Binder substitutions against a Nitrospira response regulator receiver domain

The target was a response regulator receiver domain from Nitrospira: MPRILVIDDERLIRSTIVAILSREGFSIEEAADGRAGLALIHKHRPDVVITDIFMPNKDGIEILMELKRSCPETKIIAMTGGGQSQMIEIAHAAELLGAHQILRKPFEKRDLLHAMSTVLGTFDHSHKPMAT

The starting minibinder was: MITPKEAERFFKKKLSEFMKKAGLDNEEVEELLDDIFEKAKEQNVSFKTLFILFLFLFRYLERKAERLKKKQ

Structure prediction before any mutation:
Amino acid sequence: MPRILVIDDERLIRSTIVAILSREGFSIEEAADGRAGLALIHKHRPDVVITDIFMPNKDGIEILMELKRSCPETKIIAMTGGGQSQMIEIAHAAELLGAHQILRKPFEKRDLLHAMSTVLGTFDHSHKPMAT
Amino acid sequence: MITPKEAERFFKKKLSEFMKKAGLDNEEVEELLDDIFEKAKEQNVSFKTLFILFLFLFRYLERKAERLKKKQ
Repeated sequence: MPRILVIDDERLIRSTIVAILSREGFSIEEAADGRAGLALIHKHRPDVVITDIFMPNKDGIEILMELKRSCPETKIIAMTGGGQSQMIEIAHAAELLGAHQILRKPFEKRDLLHAMSTVLGTFDHSHKPMAT
Repeated sequence: MITPKEAERFFKKKLSEFMKKAGLDNEEVEELLDDIFEKAKEQNVSFKTLFILFLFLFRYLERKAERLKKKQ
């Protein structure tokens, strides 16, 4: 069972991700800021980290760089804010820093499950959303 | 306008200057930055992507500098 860490200071976004992934049977841990997130990364070494990188006070870039440096097997889904005119370039820069998938906020359930399937390399954790 | 290679050199120089000023001049961080910019070069990224990458890396170095000051 893959271990998932969600890092986002927005409680509603974090709760939504937890609810969706818990229904799919994943084991989810939460962090509301970068410091707590880094501690959990070091303590539990999650299989997947879902982190918001666009809010500077959460230091999401530090999380990406720490994972790239010390936890290369951990898959990274980077969440970005919506409405950015530079979204393609932001996604590309985040990928250069180690993000494996980009999830644009706001996102639908199917977008989250697709990103998870991609980083895990299977669809058996969530069915492709033809059922939704 | 400057080329992506000229921009890369400029951005790397600015990051290196900040690292020296902040006391972050160490081999591990320099190698990490070099690897990232080399990958960007291999992918022939646009100037806009390169600039955003620079901003992300500068933010990262600022955070490391803040942590170093707290240890001192």

All structures and outcomes here were computed, with nothing measured in a lab.

Design 1 carried L32M, I52T, L53D and R67M. In the binder's helix 2, Leu32 had touched target Met65 and Lys68. In helix 3, Ile52 had met target Glu89, Ile90 and Ala93, Leu53 had met target Leu96 and Leu97, and Arg67 had formed a salt bridge with target Glu62. The predicted verdict was strongly detrimental, so the start remained the running best. No reliable binding arrangement emerged, perhaps because burying a charged aspartate against leucines is costly.

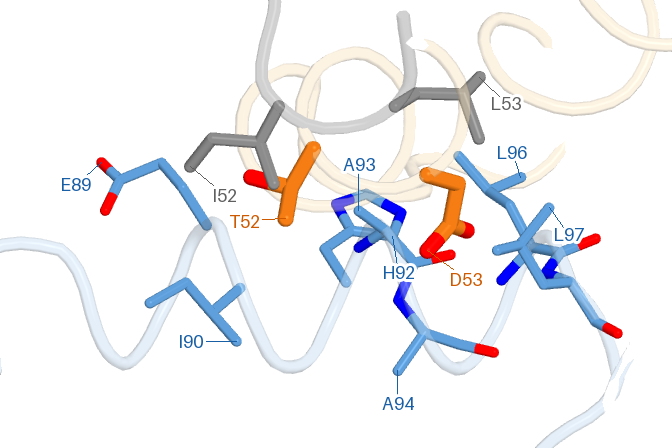
I52T and L53D overlaid on the starting pose near target Ile90, Ala93, Leu96 and Leu97, with old side chains gray, new ones orange and target residues blue. Dashes in these pictures mark polar contacts in a single prediction; the discussion ignores those that don't recur across predictions.

Design 2 carried K48G, R59M and R67K, all in helix 3. Binder Lys48 had rested on target Gln86 and Glu89, Arg59 had grazed target Asp59, and Arg67 had paired with target Glu62. Compared with the running best, this binder showed a gain in predicted affinity and replaced it. Gly48 made little contact, Lys67 kept the salt bridge, and Met59 lay against target Lys58, which also gained a salt bridge from binder Glu62. Engaging that lysine's hydrocarbon stem and charged tip probably helped, though no substitution was tested alone.

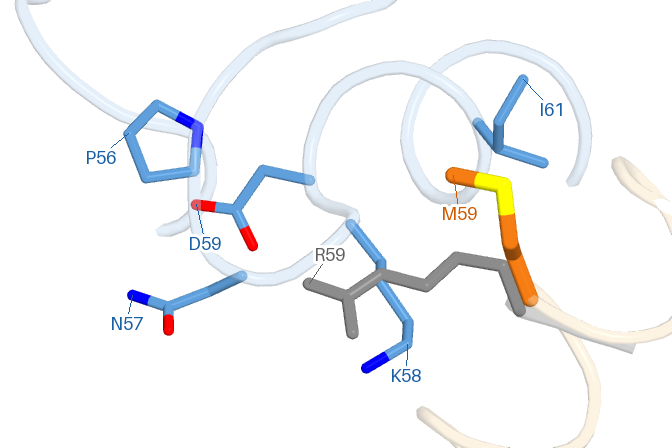
R59M beside target Asn57, Lys58 and Asp59.

Design 3 carried A40M, G48K and I52L. Binder Ala40, in helix 2, had touched target Leu96, Gly48 had skimmed target Glu89, and Ile52 had met target Glu89, Ile90 and Ala93. The target was predicted to find this binder a looser partner. Met40 still touched target Leu96 and Lys48 reached target Glu89, but Leu52 missed target Ala93, and contacts with target His92 and Leu97 were lost elsewhere. The altered shapes may have disturbed a close fit.

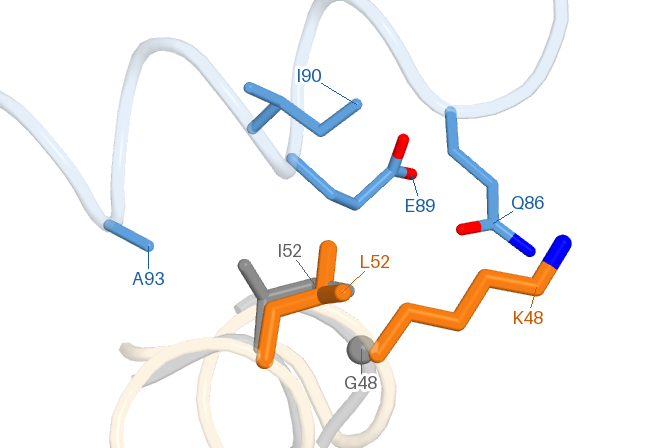
I52L and G48K beside target Gln86, Glu89, Ile90 and Ala93.

Design 4 carried L32M, L33Y and T49Y. Binder Leu32 had lain against target Met65, Lys68 and Arg69, Leu33 had brushed target Met65, and Thr49, in helix 3, had touched target His92. Placed in the running best, these substitutions shifted predicted binding very unfavorably. The binder could not be placed with confidence; one or both tyrosines may have been too bulky.

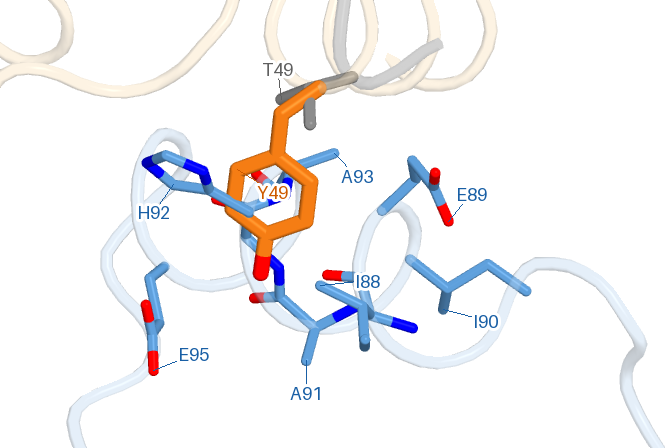
T49Y overlaid on the earlier pose near target Glu89, His92 and Ala93.

Design 5 carried L53N, L57A and R63S along helix 3. Binder Leu53 had covered target Leu96 and Leu97, Leu57 had covered target Met65 and Leu97, and Arg63 had bridged target Asp59 and Glu62. The computed effect was severely detrimental. No dependable complex resulted, plausibly because hydrophobic packing and charge pairing were stripped away together.

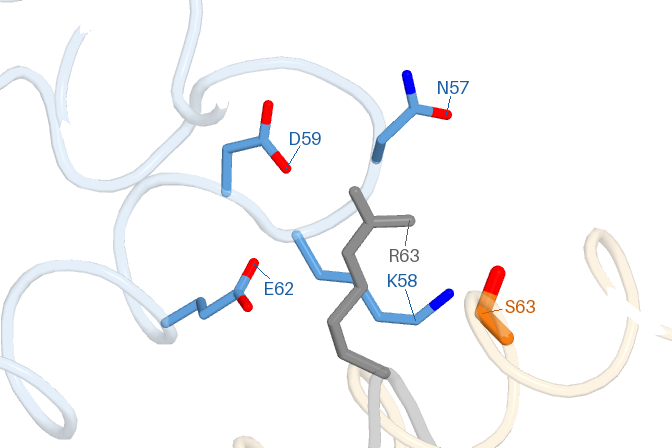
R63S overlaid on the earlier pose near target Asp59 and Glu62.

Design 6 carried I36L, I52V and E62K. Binder Ile36, in helix 2, had touched target Met65, Lys68 and Leu97, Ile52 had met target Glu89, Ile90 and Ala93, and binder Glu62 had paired with target Lys58. Against the running best, the design lost predicted affinity. Leu36 and Val52 kept the same partners, but Lys62 had no stable contact, and some leucine packing and a salt bridge to target Arg69 disappeared elsewhere. Reversing the charge beside target Lys58 was a likely contributor.

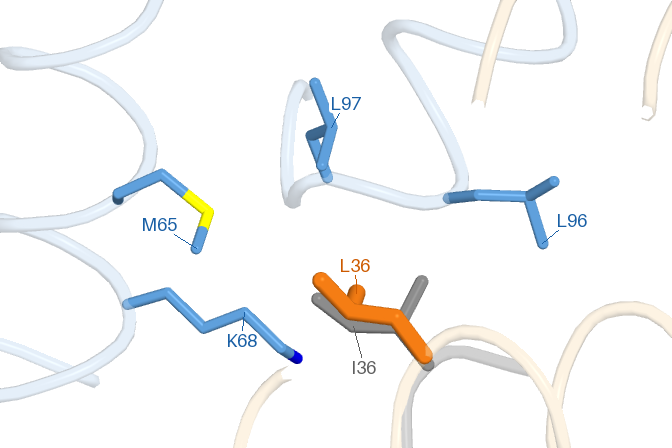
I36L beside target Met65, Lys68 and Leu97.

Design 7 carried L32R, F56E, Y60F and E62D. Binder Phe56, in helix 3, had nestled among target Ile53, Phe54, Ile61, Ala93 and Leu97. Binder Leu32 and Tyr60 had shared target Met65, and binder Glu62 had paired with target Lys58. The result was expected to be a far looser partner for the target. Its placement was uncertain, and the likeliest cause was a charge replacing the aromatic ring in a hydrophobic pocket.

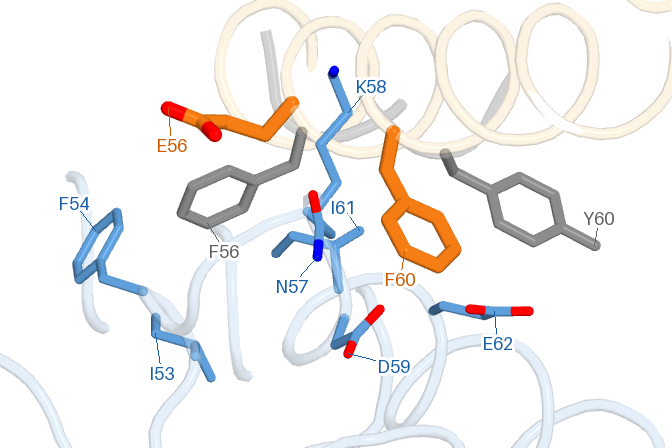
F56E and Y60F overlaid on the earlier pose near target Ile53, Phe54, Ile61 and Glu62.

Design 8 carried I36K, M59L and Y60Q. Binder Ile36 had contacted target Met65, Lys68 and Leu97, Met59 had lain along target Lys58, and Tyr60 had covered target Met65. Together the substitutions moved modelled binding sharply for the worse. No convincing interface formed, suggesting that the surface around target Met65 accepted polar side chains poorly.

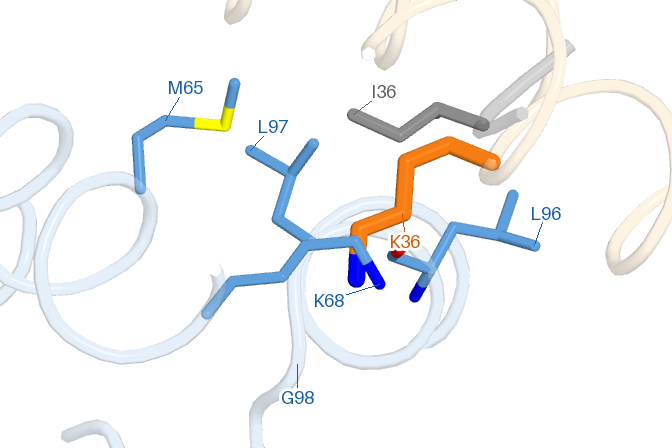
I36K overlaid on the earlier pose near target Met65, Lys68 and Leu97.

Design 9 carried S46G, T49Y, M59I and K67N. Binder Ser46, in a loop, had grazed target Glu89, while Thr49, Met59 and Lys67 had engaged target His92, Lys58 and Glu62, respectively. The predicted verdict was strongly detrimental, with no trustworthy contacts to inspect. Sharing T49Y with design 4 pointed to crowding near target His92, although the loss of the lysine's salt bridge could also have mattered.

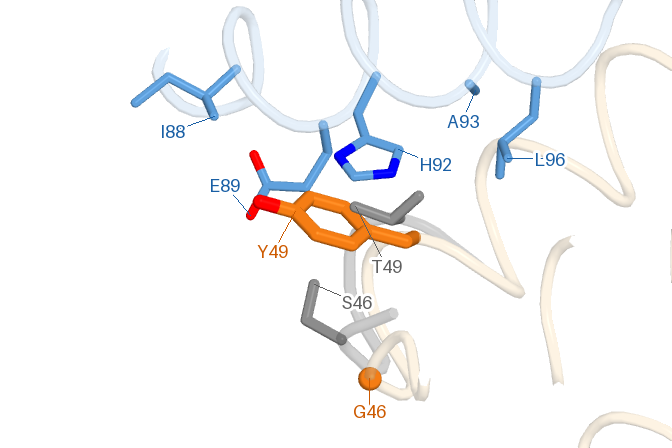
T49Y and S46G beside target Glu89, His92 and Leu96.

Design 10 carried E28R, L57I, E62K and R63I. Binder Glu28, in helix 2, had paired with target Arg69, and Leu57 had touched target Met65 and Leu97. Binder Glu62 had paired with target Lys58, and Arg63 with target Asp59 and Glu62. Computed affinity fell below that of the running best. Arg28 and Ile57 made only glancing contact, Lys62 had no steady partner, and Ile63 leaned on target Lys58 and Glu62. That packing probably could not replace the missing salt bridges.

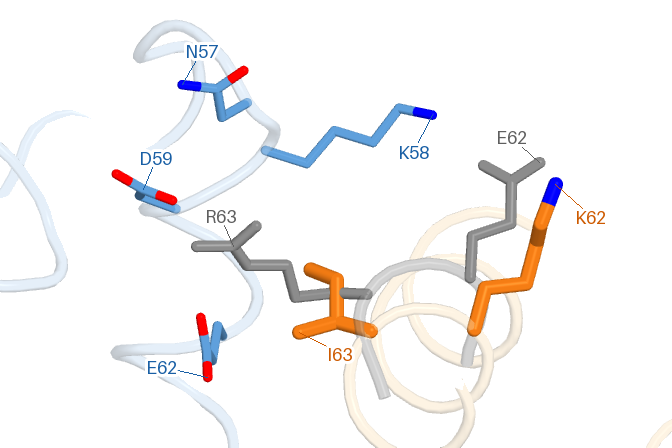
R63I and E62K beside target Lys58, Asp59 and Glu62.

Design 11 carried M59D, Y60D and K64R. Binder Met59 had rested on target Lys58 and Tyr60 on target Met65, while Lys64 had just reached target Glu66. The target was predicted to find this a much looser partner. The binding geometry was unresolved; short, charged aspartates presumably could not supply the lost nonpolar surface.

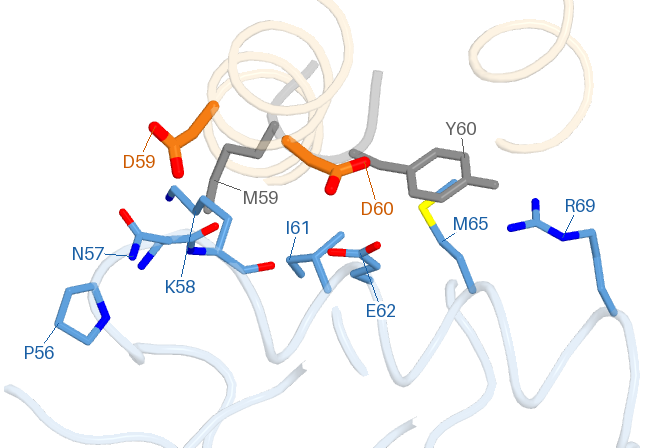
Y60D and M59D beside target Lys58, Glu62 and Met65.

Design 12 carried Q43L, F56L and R63Q. Binder Gln43, in helix 2, had hydrogen-bonded to target His92, Phe56 had filled the hydrophobic pocket, and Arg63 had bridged target Asp59 and Glu62. In the running best, these substitutions shifted predicted binding very unfavorably. No reliable complex emerged. Leucine may have underfilled the pocket, but the simultaneous loss of polar interactions left the cause open.

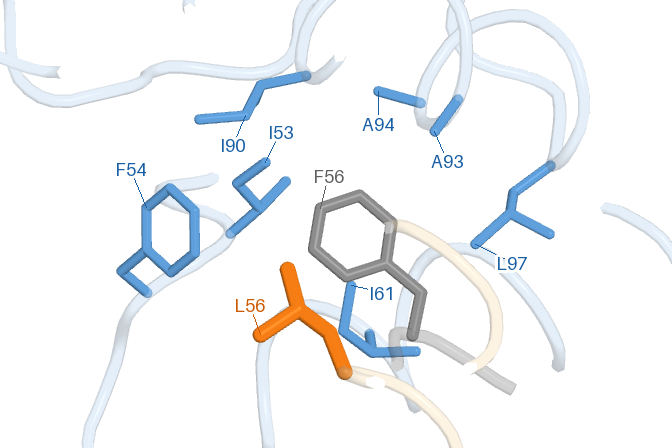
F56L overlaid on the earlier pose near target Ile53, Phe54, Ile61, Ala93 and Leu97.

Design 13 carried I36E, A40Y and V45H. Binder Ile36 had touched target Met65, Lys68 and Leu97, Ala40 had faced target Leu96, and the loop's Val45 had met target His92. The modelled effect was highly detrimental, leaving the binder's position uncertain. Added charge and bulk probably suited this largely nonpolar strip poorly.

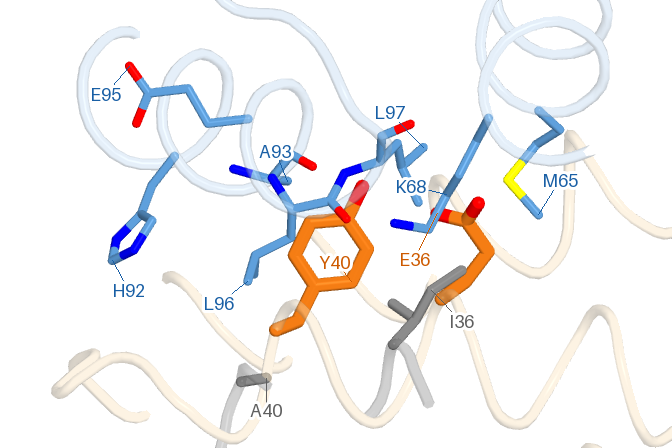
I36E and A40Y overlaid on the earlier pose near target Met65, Leu96 and Leu97.

Design 14 carried E28R, V45Q, G48A and M59E. Binder Glu28 had paired with target Arg69, Val45 had touched target His92, Gly48 had skimmed target Glu89, and Met59 had met target Lys58. Relative to the running best, it showed a large loss of predicted affinity. With no clear arrangement to examine, repulsion from target Arg69 and weaker nonpolar packing were only possible explanations.

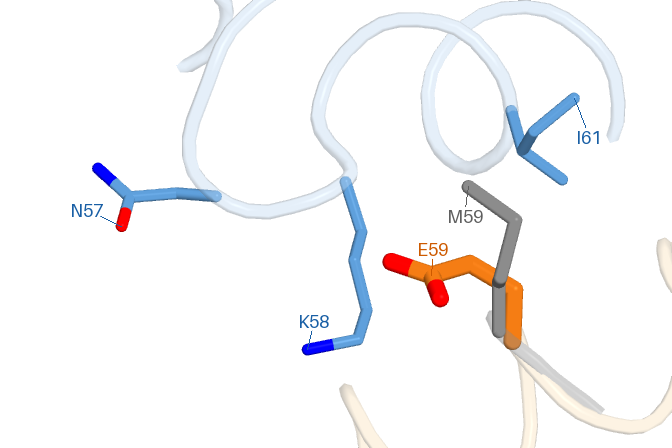
M59E overlaid on the earlier pose near target Asn57, Lys58 and Ile61.

Design 15 carried T49V, I52V, K64M and K70A. Binder Thr49 had touched target His92, Ile52 had met target Glu89, Ile90 and Ala93, Lys64 had grazed target Glu66, and Lys70 had lacked a steady partner. The target was expected to find this binder a tighter partner, and it became the running best. Val49 touched both target Glu89 and His92, Val52 kept the same neighbors, Met64 lay against target Glu62, and Ala70 stayed unengaged. Binder Arg63 also reached target Lys58. Extra nonpolar packing without much extra bulk plausibly helped, though the credit could not be divided.

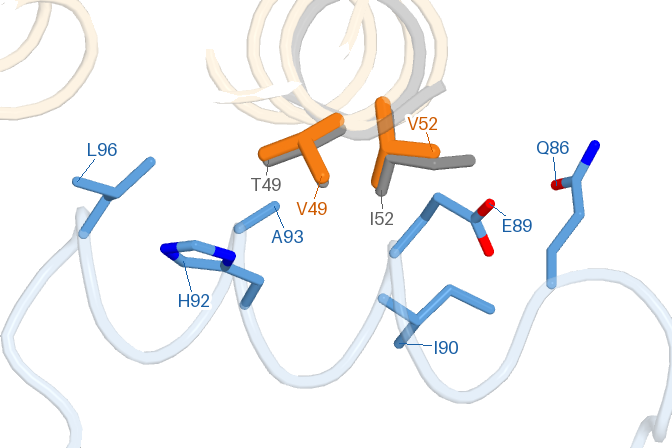
I52V and T49V beside target Glu89, Ile90, His92 and Ala93.

Design 16 carried E28T, M59H, E62I and E66K. Binder Glu28 had paired with target Arg69, while binder Met59, Glu62 and Glu66 had surrounded target Lys58, both glutamates forming salt bridges. Placed in the running best, the substitutions shifted computed binding unfavorably. Thr28 still touched target Arg69, His59 only brushed target Asn57 and Lys58, and Ile62 and Lys66 made no lasting contact. Losing the acidic partners of two basic target residues was the probable cost.

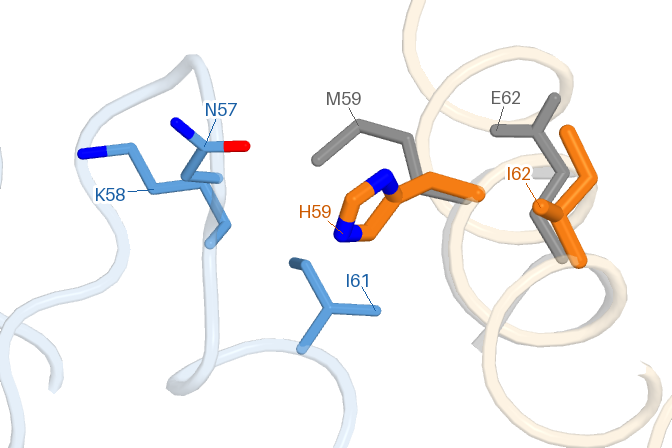
M59H and E62I beside target Asn57, Lys58 and Ile61.

Design 17 carried I36L, V52A, L53I and E62R. Binder Ile36 had touched target Met65, Lys68 and Leu97, and Val52 had met target Glu89, Ile90 and Ala93. Binder Leu53 had covered target Leu96 and Leu97, and binder Glu62 had paired with target Lys58. The predicted verdict was severely detrimental. Leu36 moved to target Leu96 and Leu97, Ile53 moved to target Ala93 and Leu96, Ala52 scarcely reached its neighbors, and Arg62 set a positive charge against target Lys58. Binder Tyr60 gained contacts, but Ala40, Val45 and Leu57 lost some. Rearranged packing probably compounded the repulsion.

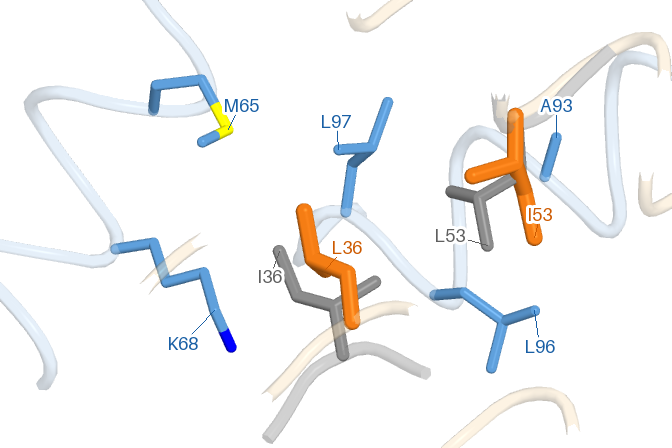
I36L and L53I beside target Met65, Ala93, Leu96 and Leu97.

Design 18 carried K39A, G48S and Y60F. Binder Lys39, in helix 2, had grazed target Lys68 and Leu96, Gly48 had skimmed target Glu89, and Tyr60 had rested on target Met65. Compared with the running best, predicted affinity dropped steeply. No dependable complex formed, and the earlier contacts did not explain so large an effect from such modest changes.

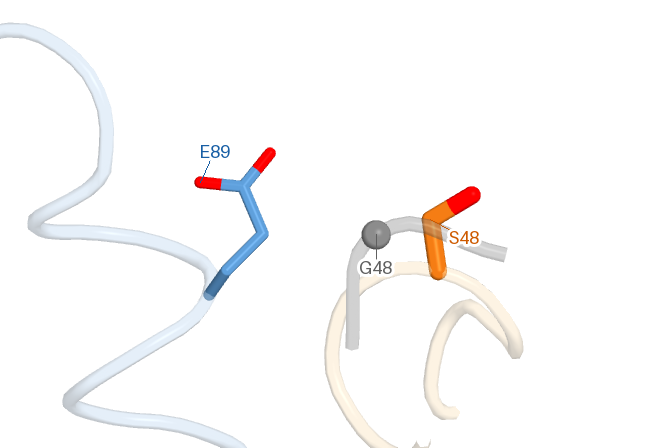
G48S overlaid on the earlier pose near target Glu89.

Design 19 carried I36F, A40W and V52I. Binder Ile36 had contacted target Met65, Lys68 and Leu97, Ala40 had faced target Leu96, and Val52 had met target Glu89, Ile90 and Ala93. The target was predicted to find this a far looser partner, with no well-defined placement. Because isoleucine had served at position 52 before, crowding by the new aromatic side chains seemed the likelier cause.

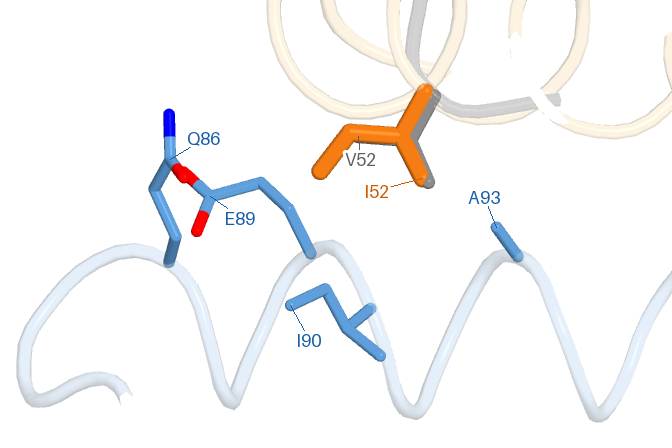
V52I beside target Glu89, Ile90 and Ala93.

The best overall was design 15, which had better predicted binding than the start and combined K48G, R59M and R67K with T49V, I52V, K64M and K70A: MITPKEAERFFKKKLSEFMKKAGLDNEEVEELLDDIFEKAKEQNVSFGVLFVLFLFLFMYLERMAEKLKAKQ

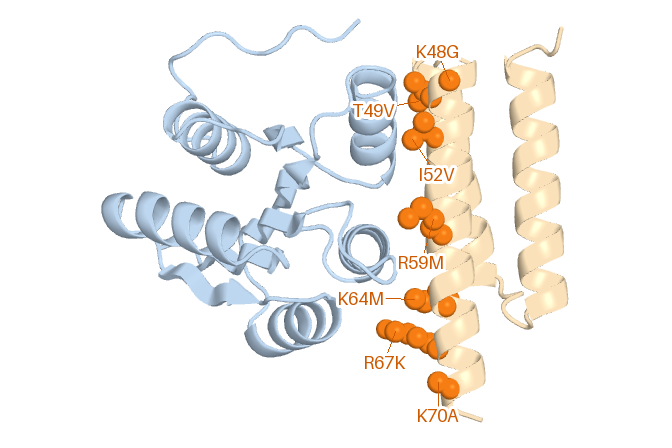
The whole final complex, with the target pale blue, the binder pale orange and side chains that differ from the start as orange spheres.

For this target, the predictions favored a closely fitted hydrophobic center. Binder Phe56 occupied the pocket lined by target Ile53, Phe54, Ile61, Ala93, Ala94 and Leu97, while binder Leu32, Ile36, Ala40, Leu53, Leu57 and Tyr60 covered target Met65, Leu96 and Leu97. Compact valines at binder positions 45, 49 and 52 suited the target stretch from Glu89 to Ala93, alongside binder Gly48 and a hydrogen bond from Gln43.

At the rim, they favored complementary charges: binder Glu28 for target Arg69, binder Glu62 and Glu66 for target Lys58, binder Arg63 for target Asp59 and Glu62, and binder Lys67 for target Glu62. Methionines at binder positions 59 and 64 added packing against charged target side chains. Since substitutions always came in groups, each preference remained an inference. The predictions disfavored designs that put polar or charged residues in the hydrophobic center, placed large aromatics at binder positions 36, 40 or 49, or removed or reversed the rim's paired charges.